Target, a protein-lysine N-methyltransferase from Chelicerata: MALSSRLSCGHVCDNSSELNPSELGTKTYWEEAYQDELSNFTNHGDVGEVWFGSKNEHRVTTWMLQHAEKASHILDIGCGNGHLLIHLAKEGFTNLTGVDFIENAVTLARKLAAKEAVVVLFEVGDILEQELPCPCFSRKYDFVLDKGTYDAISLCPDNPQEKRMHYLQVVSRILAPGGHFVIVSCNWTQEELTDHFDRELVLVDTIPTPTFSFGGSQGRSVTALVFGFKSSRVKT

Starting binder, a 116-residue nanobody: QVQLVESGGGLVRTGGSLRLSCAASGSIISDGTVKWYRQAPGLQREWIATIKSRGGKYYASSVEGRFTGSRENEETVYLYLNNLEPEDTAVYYCEVVNSIRFRIYWGQGTQVTVSS

Predicted complex (target, then binder):
């Protein structure tokens, strides 16, 4: 099922193709992964995996240091073991919230934040739930961060397009006026993400990541983008 | 395109040893967690070892003490199979979970046959 890109002359529809499903799109994979990571931390002090790697995480935190006030309200969706937020806390950010749908991920994140003597609020919650009972989804944030969660949703075998649309609606609702949505993806290009979010958001900045060339074309292993509202006014 | 290559299988007598390898070009191996599985005919696939990119190595109880994983270069992970028994006869697969690329890779497997 090969589709040419939107950039092909008149060939492909405006939609990006769907990704092939992966275990990384399933709750079962992440439950098992964080059960193991929590055990390894408890027994041996192992901190665990930094998804997308420390260099890309550092690029995000560097951008945050340049563009966000330390008192900004920040949510990390799919925070995992909290590594990104713990780093921001060490840099002096004071209003940090992480949410993950995996209970053991949140347990691990709380233990790591305690070990590092930093204050970060971690909550168990699923952004894809219809009613969003988690309190973190009832607040507004100056910055909403996503490192790999949109990718995981996109790799789900069940209705990933519908889930991505719901995800965007929630992000749009919880983003404060003048706020920014920062996303890091290895499965979607800048053009694809811009098109996906076009109903609600517009690209306002990019975070530089390495490029590589082969076969006469350029690509990226990771894309890091910043989105804002199309108008300067208010979804309250 | 196939990006993982398992090798090192073969026929060996009970008590013998083999070294399996799981290899790929680029940073697929060095940045990834390598998991080993095996599947005997008519049985379910069995997890046997995990070799993390950073940190520990973990083994199923059925192979602990006999099998050892090793990262000896950036493109290859080895699984040393010692004191082999007929029950170890299976196709051995490696899986790489690469957290940087957000991808899971599988090899095609390598046959291990242990004769009495």
């Amino acid at each position: 099922m090969a589709l040419s890109s939107r950039l092909s002359c008149g060939h492909v529809c405006d939609n990006s193709s769907e990704l092939n499903p992966s275990e990384l799109g399933t709750k079962t994979y992440w439950e098992e992964a964080y059960q193991d990571e929590l055990s390894n931390f408890t027994n041996h002090g192992d901190v665990g995996e930094v998804w997308f790697g420390s260099k890309n995480e550092h690029r995000v935190t560097t951008w945050m240091l340049q563009h966000a006030e330390k008192a900004s309200h920040i949510l990390d969706i799919g925070c995992g073991n909290g590594h990104l937020l713990i780093h921001l806390a060490k840099e002096g950010f004071t209003n940090l919230t992480g949410v993950d749908f995996i209970e053991n991920a949140v347990t691990l994140a709380r233990k790591l934040a305690a070990k590092e003597a930093v204050v970060v609020l971690f909550e168990v919650g699923d952004i894809l739930e219809q009613e969003l009972p988690c309190p973190c989804f009832s607040r507004k944030y100056d910055f909403v961060l996503d490192k790999g969660t949109y990718d995981a949703i996109s790799l789900c075998p069940d209705n990933p397009q519908e889930k991505r649309m719901h995800y965007l609606q929630v992000v749009s609702r919880i983003l404060a006026p003048g706020g920014h949505f920062v996303i890091v993806s290895c499965n979607w290009t800048q053009e694809e993400l811009t098109d996906h979010f076009d109903r609600e958001l517009v690209l306002v900045d990019t975070i530089p990541t390495p490029t590589f060339s082969f076969g006469g074309s350029q690509g990226r292993s990771v894309t890091a983008l910043v989105f804002g509202f199309k108008s300067s006014r208010v979804k309250t | 395109q196939v990006q993982l290559v398992e090798s090192g299988g073969g026929l060996v007598r009970t008590g013998g040893s083999l070294r399996l390898s799981c290899a790929a070009s680029g940073s697929i191996i060095s940045d990834g967690t390598v998991k080993w599985y095996r599947q005997a005919p008519g049985l379910q696939r069995e997890w046997i070892a995990t070799i993390k990119s950073r940190g520990g190595k973990y083994y199923a109880s059925s192979v602990e003490g006999r099998f050892t994983g090793s990262r000896e270069n950036e493109e290859t992970v080895y699984l040393y199979l010692n004191n082999l028994e007929p029950e170890d006869t299976a196709v051995y697969y490696c899986e790489v979970v690469n957290s940087i690329r957000f991808r899971i890779y599988w090899g095609q497997g390598t046959q291990v046959t242990v004769s009495s």

Residues were numbered sequentially along each chain, without an antibody numbering scheme. The target site combined loop residues, including Glu23, Leu24, Asp46, Glu49, Trp51, Phe52 and Cys186, with helical residues, including Trp30, Glu37, Asn40, Asp151, Ala152 and Leu155. The nanobody's CDR2 faced Glu37, Asn40 and Asp46, while its CDR3 lay against the more hydrophobic surface around Trp51 and Phe52. All structures and binding changes described here were computed rather than measured.

## Trial 1: Ser53→Thr/Ile100→Asn/Phe102→Met

In the starting design, CDR2 Ser53 grazed target Glu49, and CDR3 Ile100 packed against target Phe52. Phe102, also in CDR3, occupied a pocket formed by target Leu24, Trp30, Trp51, Phe52, Asp151, Ala152, Leu155 and Cys186. The three mutations were predicted to leave binding essentially unchanged and were not kept. Asn100 added a hydrogen bond to the backbone of target Gly53, while Met102 filled part of the pocket and reached target Gly148. Gains and losses may have cancelled.

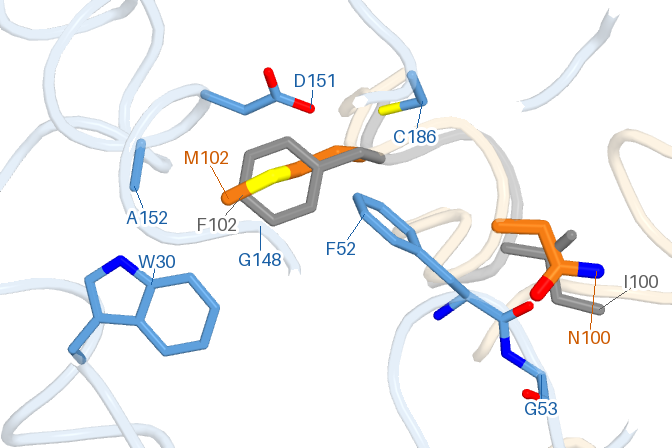
Phe102→Met and Ile100→Asn near target Trp30, Phe52, Gly53 and Cys186, with old side chains gray, new ones orange and target residues blue. The close-ups each come from a single predicted structure, whose polar contacts are dashed; only those that persist from model to model count as bonds in the text.

## Trial 2: Ser53→Thr/Gly56→Ile

These CDR2 positions made only glancing contacts, Ser53 with target Glu49 and Gly56 with target Asp46. The pair was predicted to strengthen binding, and this design became the current lead. Ile56 packed against Asp46, whereas Thr53 had no stable contact. Adding a side chain where glycine offered none plausibly buried more surface, although neither mutation was tested alone.

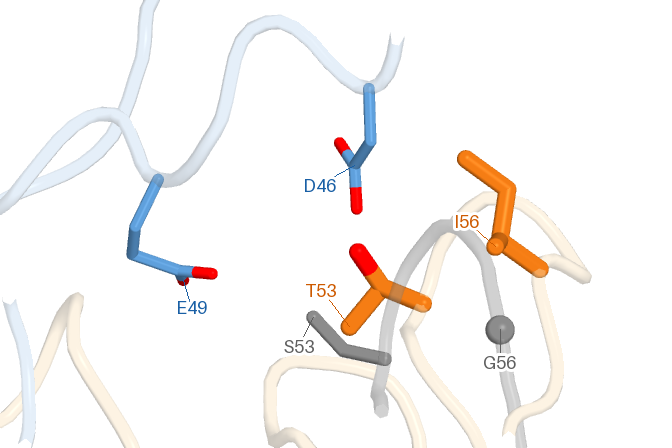
Gly56→Ile and Ser53→Thr with target Asp46 and Glu49.

## Trial 3: Ile100→Asn/Phe102→Met/Arg103→Ala

In the current lead's CDR3, Ile100 brushed target Phe52 and Gly53, Phe102 filled its pocket, and Arg103 skimmed target Leu24. Predicted binding stayed about level, so the lead was retained. Asn100 and Met102 repeated their trial 1 contacts, and Ala103 remained peripheral. Target Glu49 gained a hydrogen bond from binder Thr53 but lost one from Ser99, and binder Val97 left target Trp51, suggesting an even exchange.

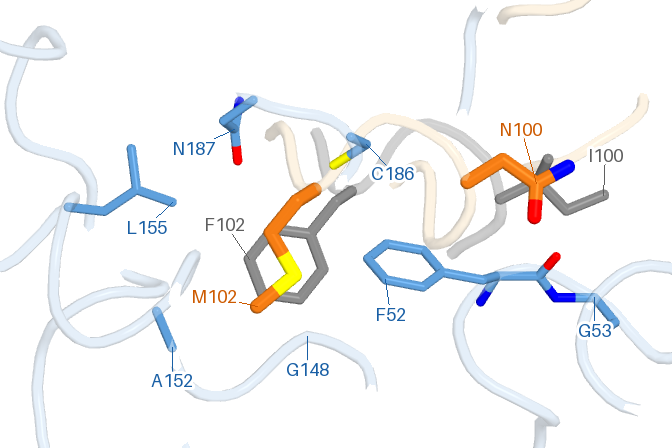
Phe102→Met and Ile100→Asn beside target Phe52, Gly53, Leu155 and Cys186.

## Trial 4: Ile104→Phe

CDR3 Ile104 rested against target Glu23, Leu24 and Tyr29. Phenylalanine here was predicted to weaken binding and was discarded. The ring kept Glu23 and Tyr29 but lost Leu24, and binder Ile56 no longer packed against target Asp46. The smaller, branched side chain probably fitted this surface better.

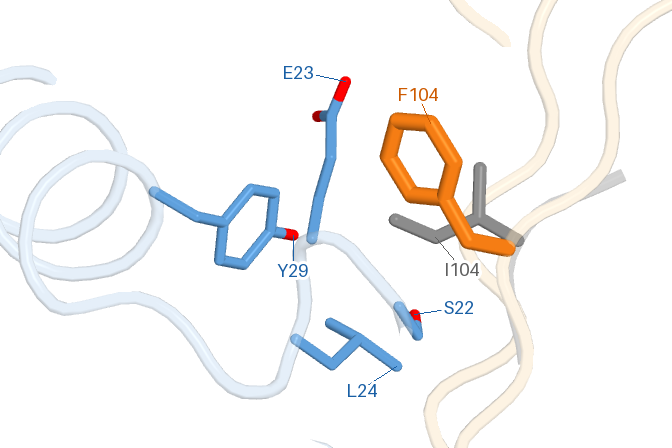
Ile104→Phe with target Glu23, Leu24 and Tyr29.

## Trial 5: Arg54→Ser/Ser99→Phe/Ile100→Val

CDR2 Arg54 lay at the fringe of target Asp46, and Ile100 only brushed target Phe52 and Gly53. CDR3 Ser99 hydrogen-bonded to target Glu49, packed against Trp51 and formed a backbone-to-backbone hydrogen bond with Phe52. The combination was predicted to strengthen binding greatly and became the current lead.

Phe99 preserved the backbone bond and packed against both Glu49 and Trp51. Val100 settled against Phe52, while Ser54 made no lasting contact. Target Glu49 also gained hydrogen bonds from binder Thr53 and packing from Lys52. An aromatic ring beside Trp51, with CDR2 meeting the polar needs of Glu49, could explain the gain, but the individual contributions were not separated.

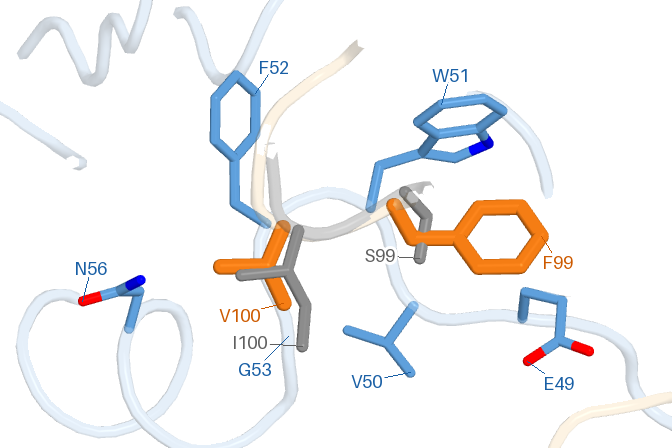
Ser99→Phe and Ile100→Val against target Glu49, Trp51 and Phe52.

## Trial 6: Phe99→Tyr

Binder Phe99 lay against target Glu49 and Trp51, with its backbone bonded to Phe52. Tyrosine made no appreciable difference to predicted binding, and Phe99 stayed. All these contacts persisted, and the added hydroxyl apparently found no useful partner.

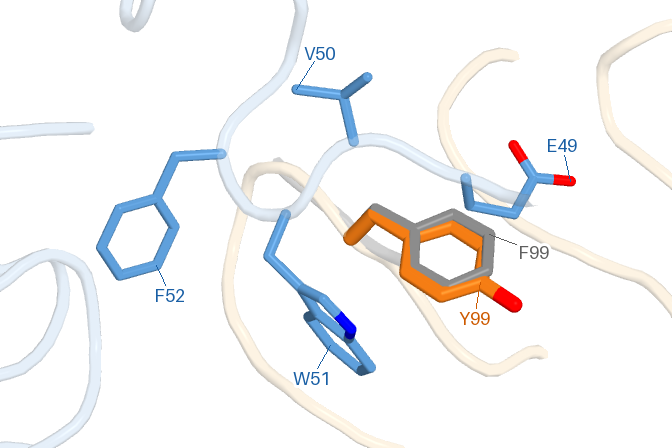
Phe99→Tyr beside target Glu49, Trp51 and Phe52.

## Trial 7: Tyr58→Glu/Phe99→Pro/Arg103→Lys

CDR2 Tyr58 packed against target Asn40 and His44 and hydrogen-bonded to Asp46. Phe99 covered target Glu49 and Trp51, and Arg103 grazed Leu24. This set was predicted to weaken binding severely and was dropped. The nanobody shifted, losing the salt bridges from its Lys52 to target Glu37 and Asp46 and the hydrogen bond from its Thr33 to Glu49. Pro99 and Lys103 kept their predecessors' partners, but Glu58 lay near target Asp36. Repulsion from this acidic surface was a likely contributor, as was the removal of two aromatic rings.

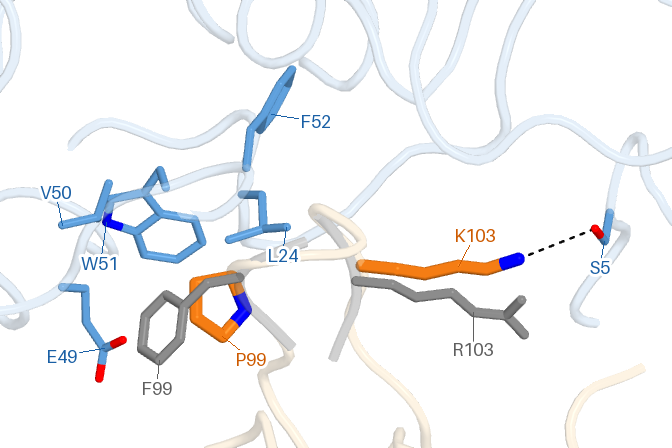
Phe99→Pro and Arg103→Lys with target Leu24, Glu49, Trp51 and Phe52.

## Trial 8: Ile56→Val/Tyr58→His

Both CDR2 residues contacted target Asp46, Ile56 by packing and Tyr58 by a hydrogen bond, with its ring against Asn40 and His44. Weaker binding was predicted, and the current lead stood. His58 retained tyrosine's partners and binder Phe102 gained target Gly148, but Val56 scarcely reached Asp46. The two smaller side chains may have covered this patch less fully.

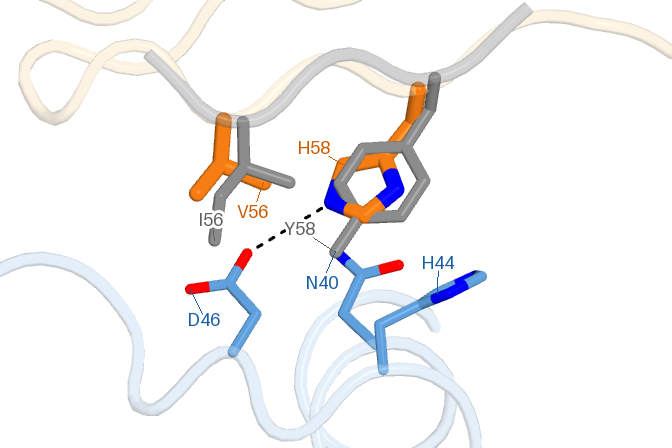
Tyr58→His and Ile56→Val near target Asn40, His44 and Asp46.

## Trial 9: Lys52→Arg/Tyr58→Phe/Phe102→Ser

CDR2 Lys52 formed salt bridges with target Glu37 and Asp46, Tyr58 hydrogen-bonded to Asp46, and Phe102 filled the pocket. The mutations were predicted to weaken binding sharply and were rejected. No reliable binding orientation emerged, so new contacts could not be assigned. Serine would leave the largely hydrophobic pocket unfilled, and Phe58 lacks the hydroxyl for Asp46, but these explanations remained conjecture.

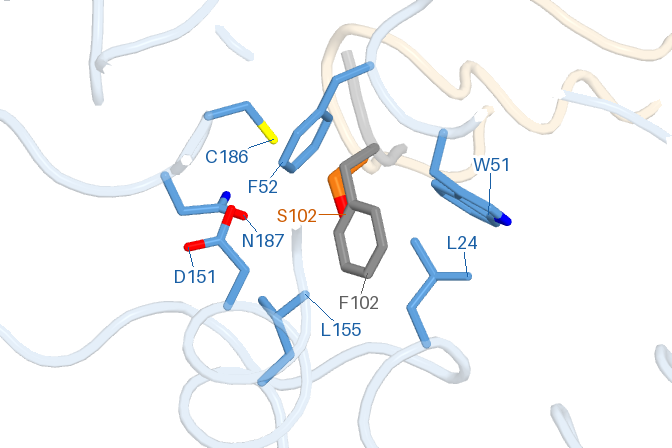
Phe102→Ser with target Leu24, Trp51, Phe52 and Leu155.

## Trial 10: Lys52→His/Phe102→Trp/Arg103→Lys

Binder Lys52 bridged target Glu37 and Asp46, Phe102 sat in the pocket, and Arg103 lay at the edge of target Leu24. Together, the replacements were predicted to weaken binding, and none was adopted. His52 hydrogen-bonded to Asp46 but formed neither salt bridge. Trp102 kept most pocket contacts, exchanging target Leu155 for Gly148, and Lys103 stayed peripheral. The lost charge offered the simplest explanation, though a cost from tryptophan's bulk could not be excluded.

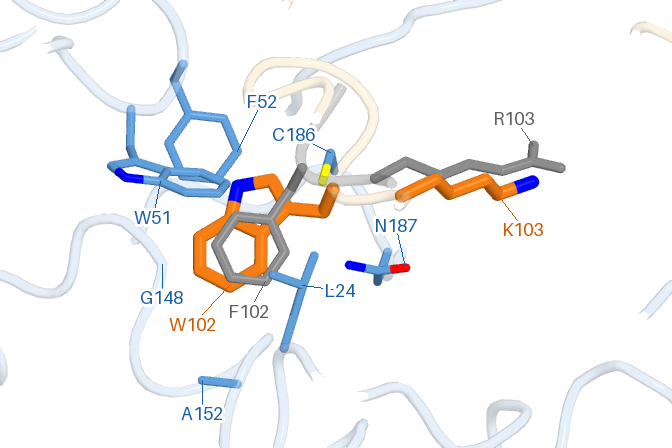
Phe102→Trp and Arg103→Lys near target Leu24, Trp51, Gly148 and Cys186.

## Trial 11: Phe102→Met

Binder Phe102 still lined the pocket, including target Trp30 and Leu155. On its own, methionine was predicted to strengthen binding, and this variant became the current lead. Met102 packed against target Leu24, Trp51, Phe52, Asp151, Ala152 and Cys186 but gave up Trp30 and Leu155, so the contacts did not explain the gain. A flexible hydrophobic chain may have fitted with less strain. In trials 1 and 3, accompanying mutations or the earlier backgrounds could have masked this benefit.

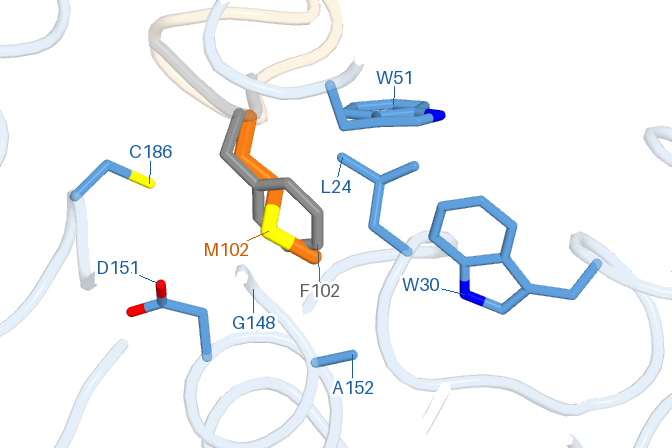
Phe102→Met among target Leu24, Trp30, Trp51, Ala152 and Cys186.

## Trial 12: Lys52→His

Binder Lys52 paired with target Glu37 and Asp46 and packed against Glu49. Histidine was predicted to weaken binding, so lysine remained. His52 kept the Glu49 packing and hydrogen-bonded to Asp46, but both salt bridges vanished. The design suffered even though binder Glu95 no longer lay close to the like-charged target Glu23. As trial 10 had suggested, a shorter, mostly neutral side chain seemed a poor match for this acidic cluster.

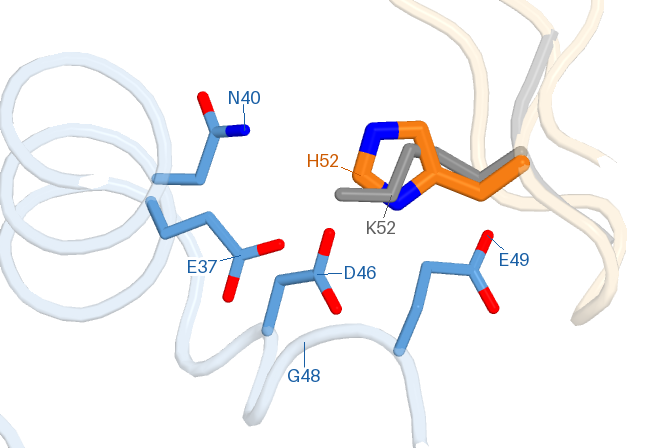
Lys52→His facing target Glu37, Asp46 and Glu49.

## Trial 13: Phe99→Val/Val100→Trp

In CDR3, Phe99 packed against target Glu49 and Trp51, and Val100 against Phe52. A large loss of binding was predicted, and the pair was set aside. Val99 kept the same partners and backbone bond, while Trp100 touched target Phe52 and Gly53, so the contacts gave no clear cause. Valine may have covered Trp51 poorly, or tryptophan may have crowded the target loop.

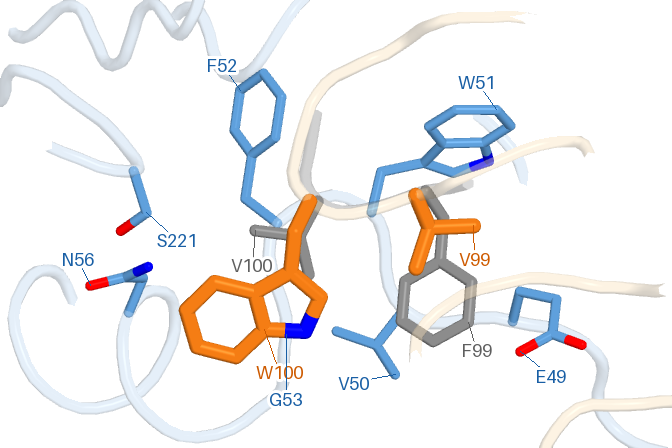
Val100→Trp and Phe99→Val along target Glu49, Trp51, Phe52 and Gly53.

## Trial 14: Thr33→Lys/Phe99→Trp/Arg101→Thr

CDR1 Thr33 hydrogen-bonded to target Glu49, Phe99 lay against Glu49 and Trp51, and CDR3 Arg101 grazed target Cys186. These mutations were predicted to weaken binding substantially and were not carried forward. Lys33 lost the hydrogen bond and only brushed target Glu37. Trp99 kept phenylalanine's partners, and Thr101 stayed marginal. Despite some new packing elsewhere, binder Val97 left target Trp51 and Met102 left Leu24. The missing bond and a disturbed CDR3 fit may both have contributed.

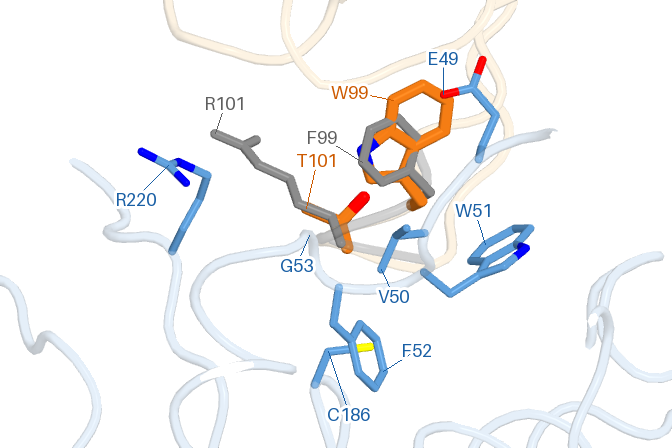
Phe99→Trp and Arg101→Thr with target Glu49, Trp51, Phe52 and Cys186.

## Final design and site preferences

The best design came from trial 11 and carried Ser53→Thr/Arg54→Ser/Gly56→Ile/Ser99→Phe/Ile100→Val/Phe102→Met. It was predicted to bind far more strongly than the starting nanobody, with a confidently modelled interface.

Final sequence: QVQLVESGGGLVRTGGSLRLSCAASGSIISDGTVKWYRQAPGLQREWIATIKTSGIKYYASSVEGRFTGSRENEETVYLYLNNLEPEDTAVYYCEVVNFVRMRIYWGQGTQVTVSS

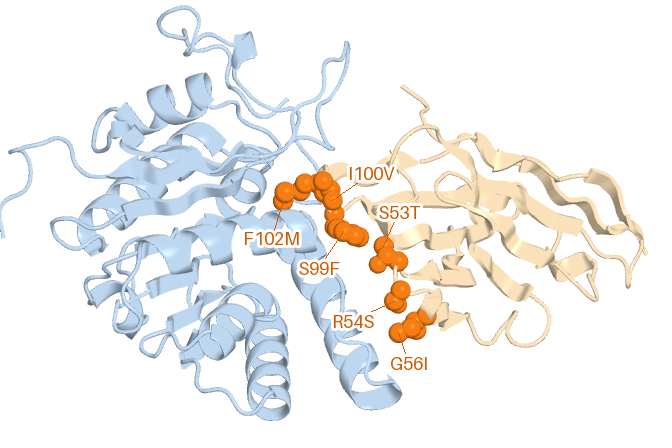
The final complex, with the target pale blue, the binder pale orange and side chains that differ from the start shown as orange spheres.

Against the target's acidic patch, the predictions favored a long, positively charged binder Lys52 bridging Glu37 and Asp46. The best design supported it with Ile56 and Tyr58 around Asp46, and with Thr33 and Thr53 hydrogen-bonding to Glu49. Against the hydrophobic surface, the predictions favored Phe or Tyr at binder position 99 beside target Trp51, with a backbone bond to Phe52 and a compact Val100 alongside. They also favored flexible, hydrophobic Met102 in the pocket and branched Ile104 against target Leu24.

The clearest changes to avoid were Lys52→His and Ile104→Phe, each predicted to weaken binding on its own. Lys33, Glu58, smaller residues at 56 and 58, Pro, Val or Trp at 99, Trp100, and Ser or Trp at 102 were disfavored only in combinations, so their individual costs remained uncertain.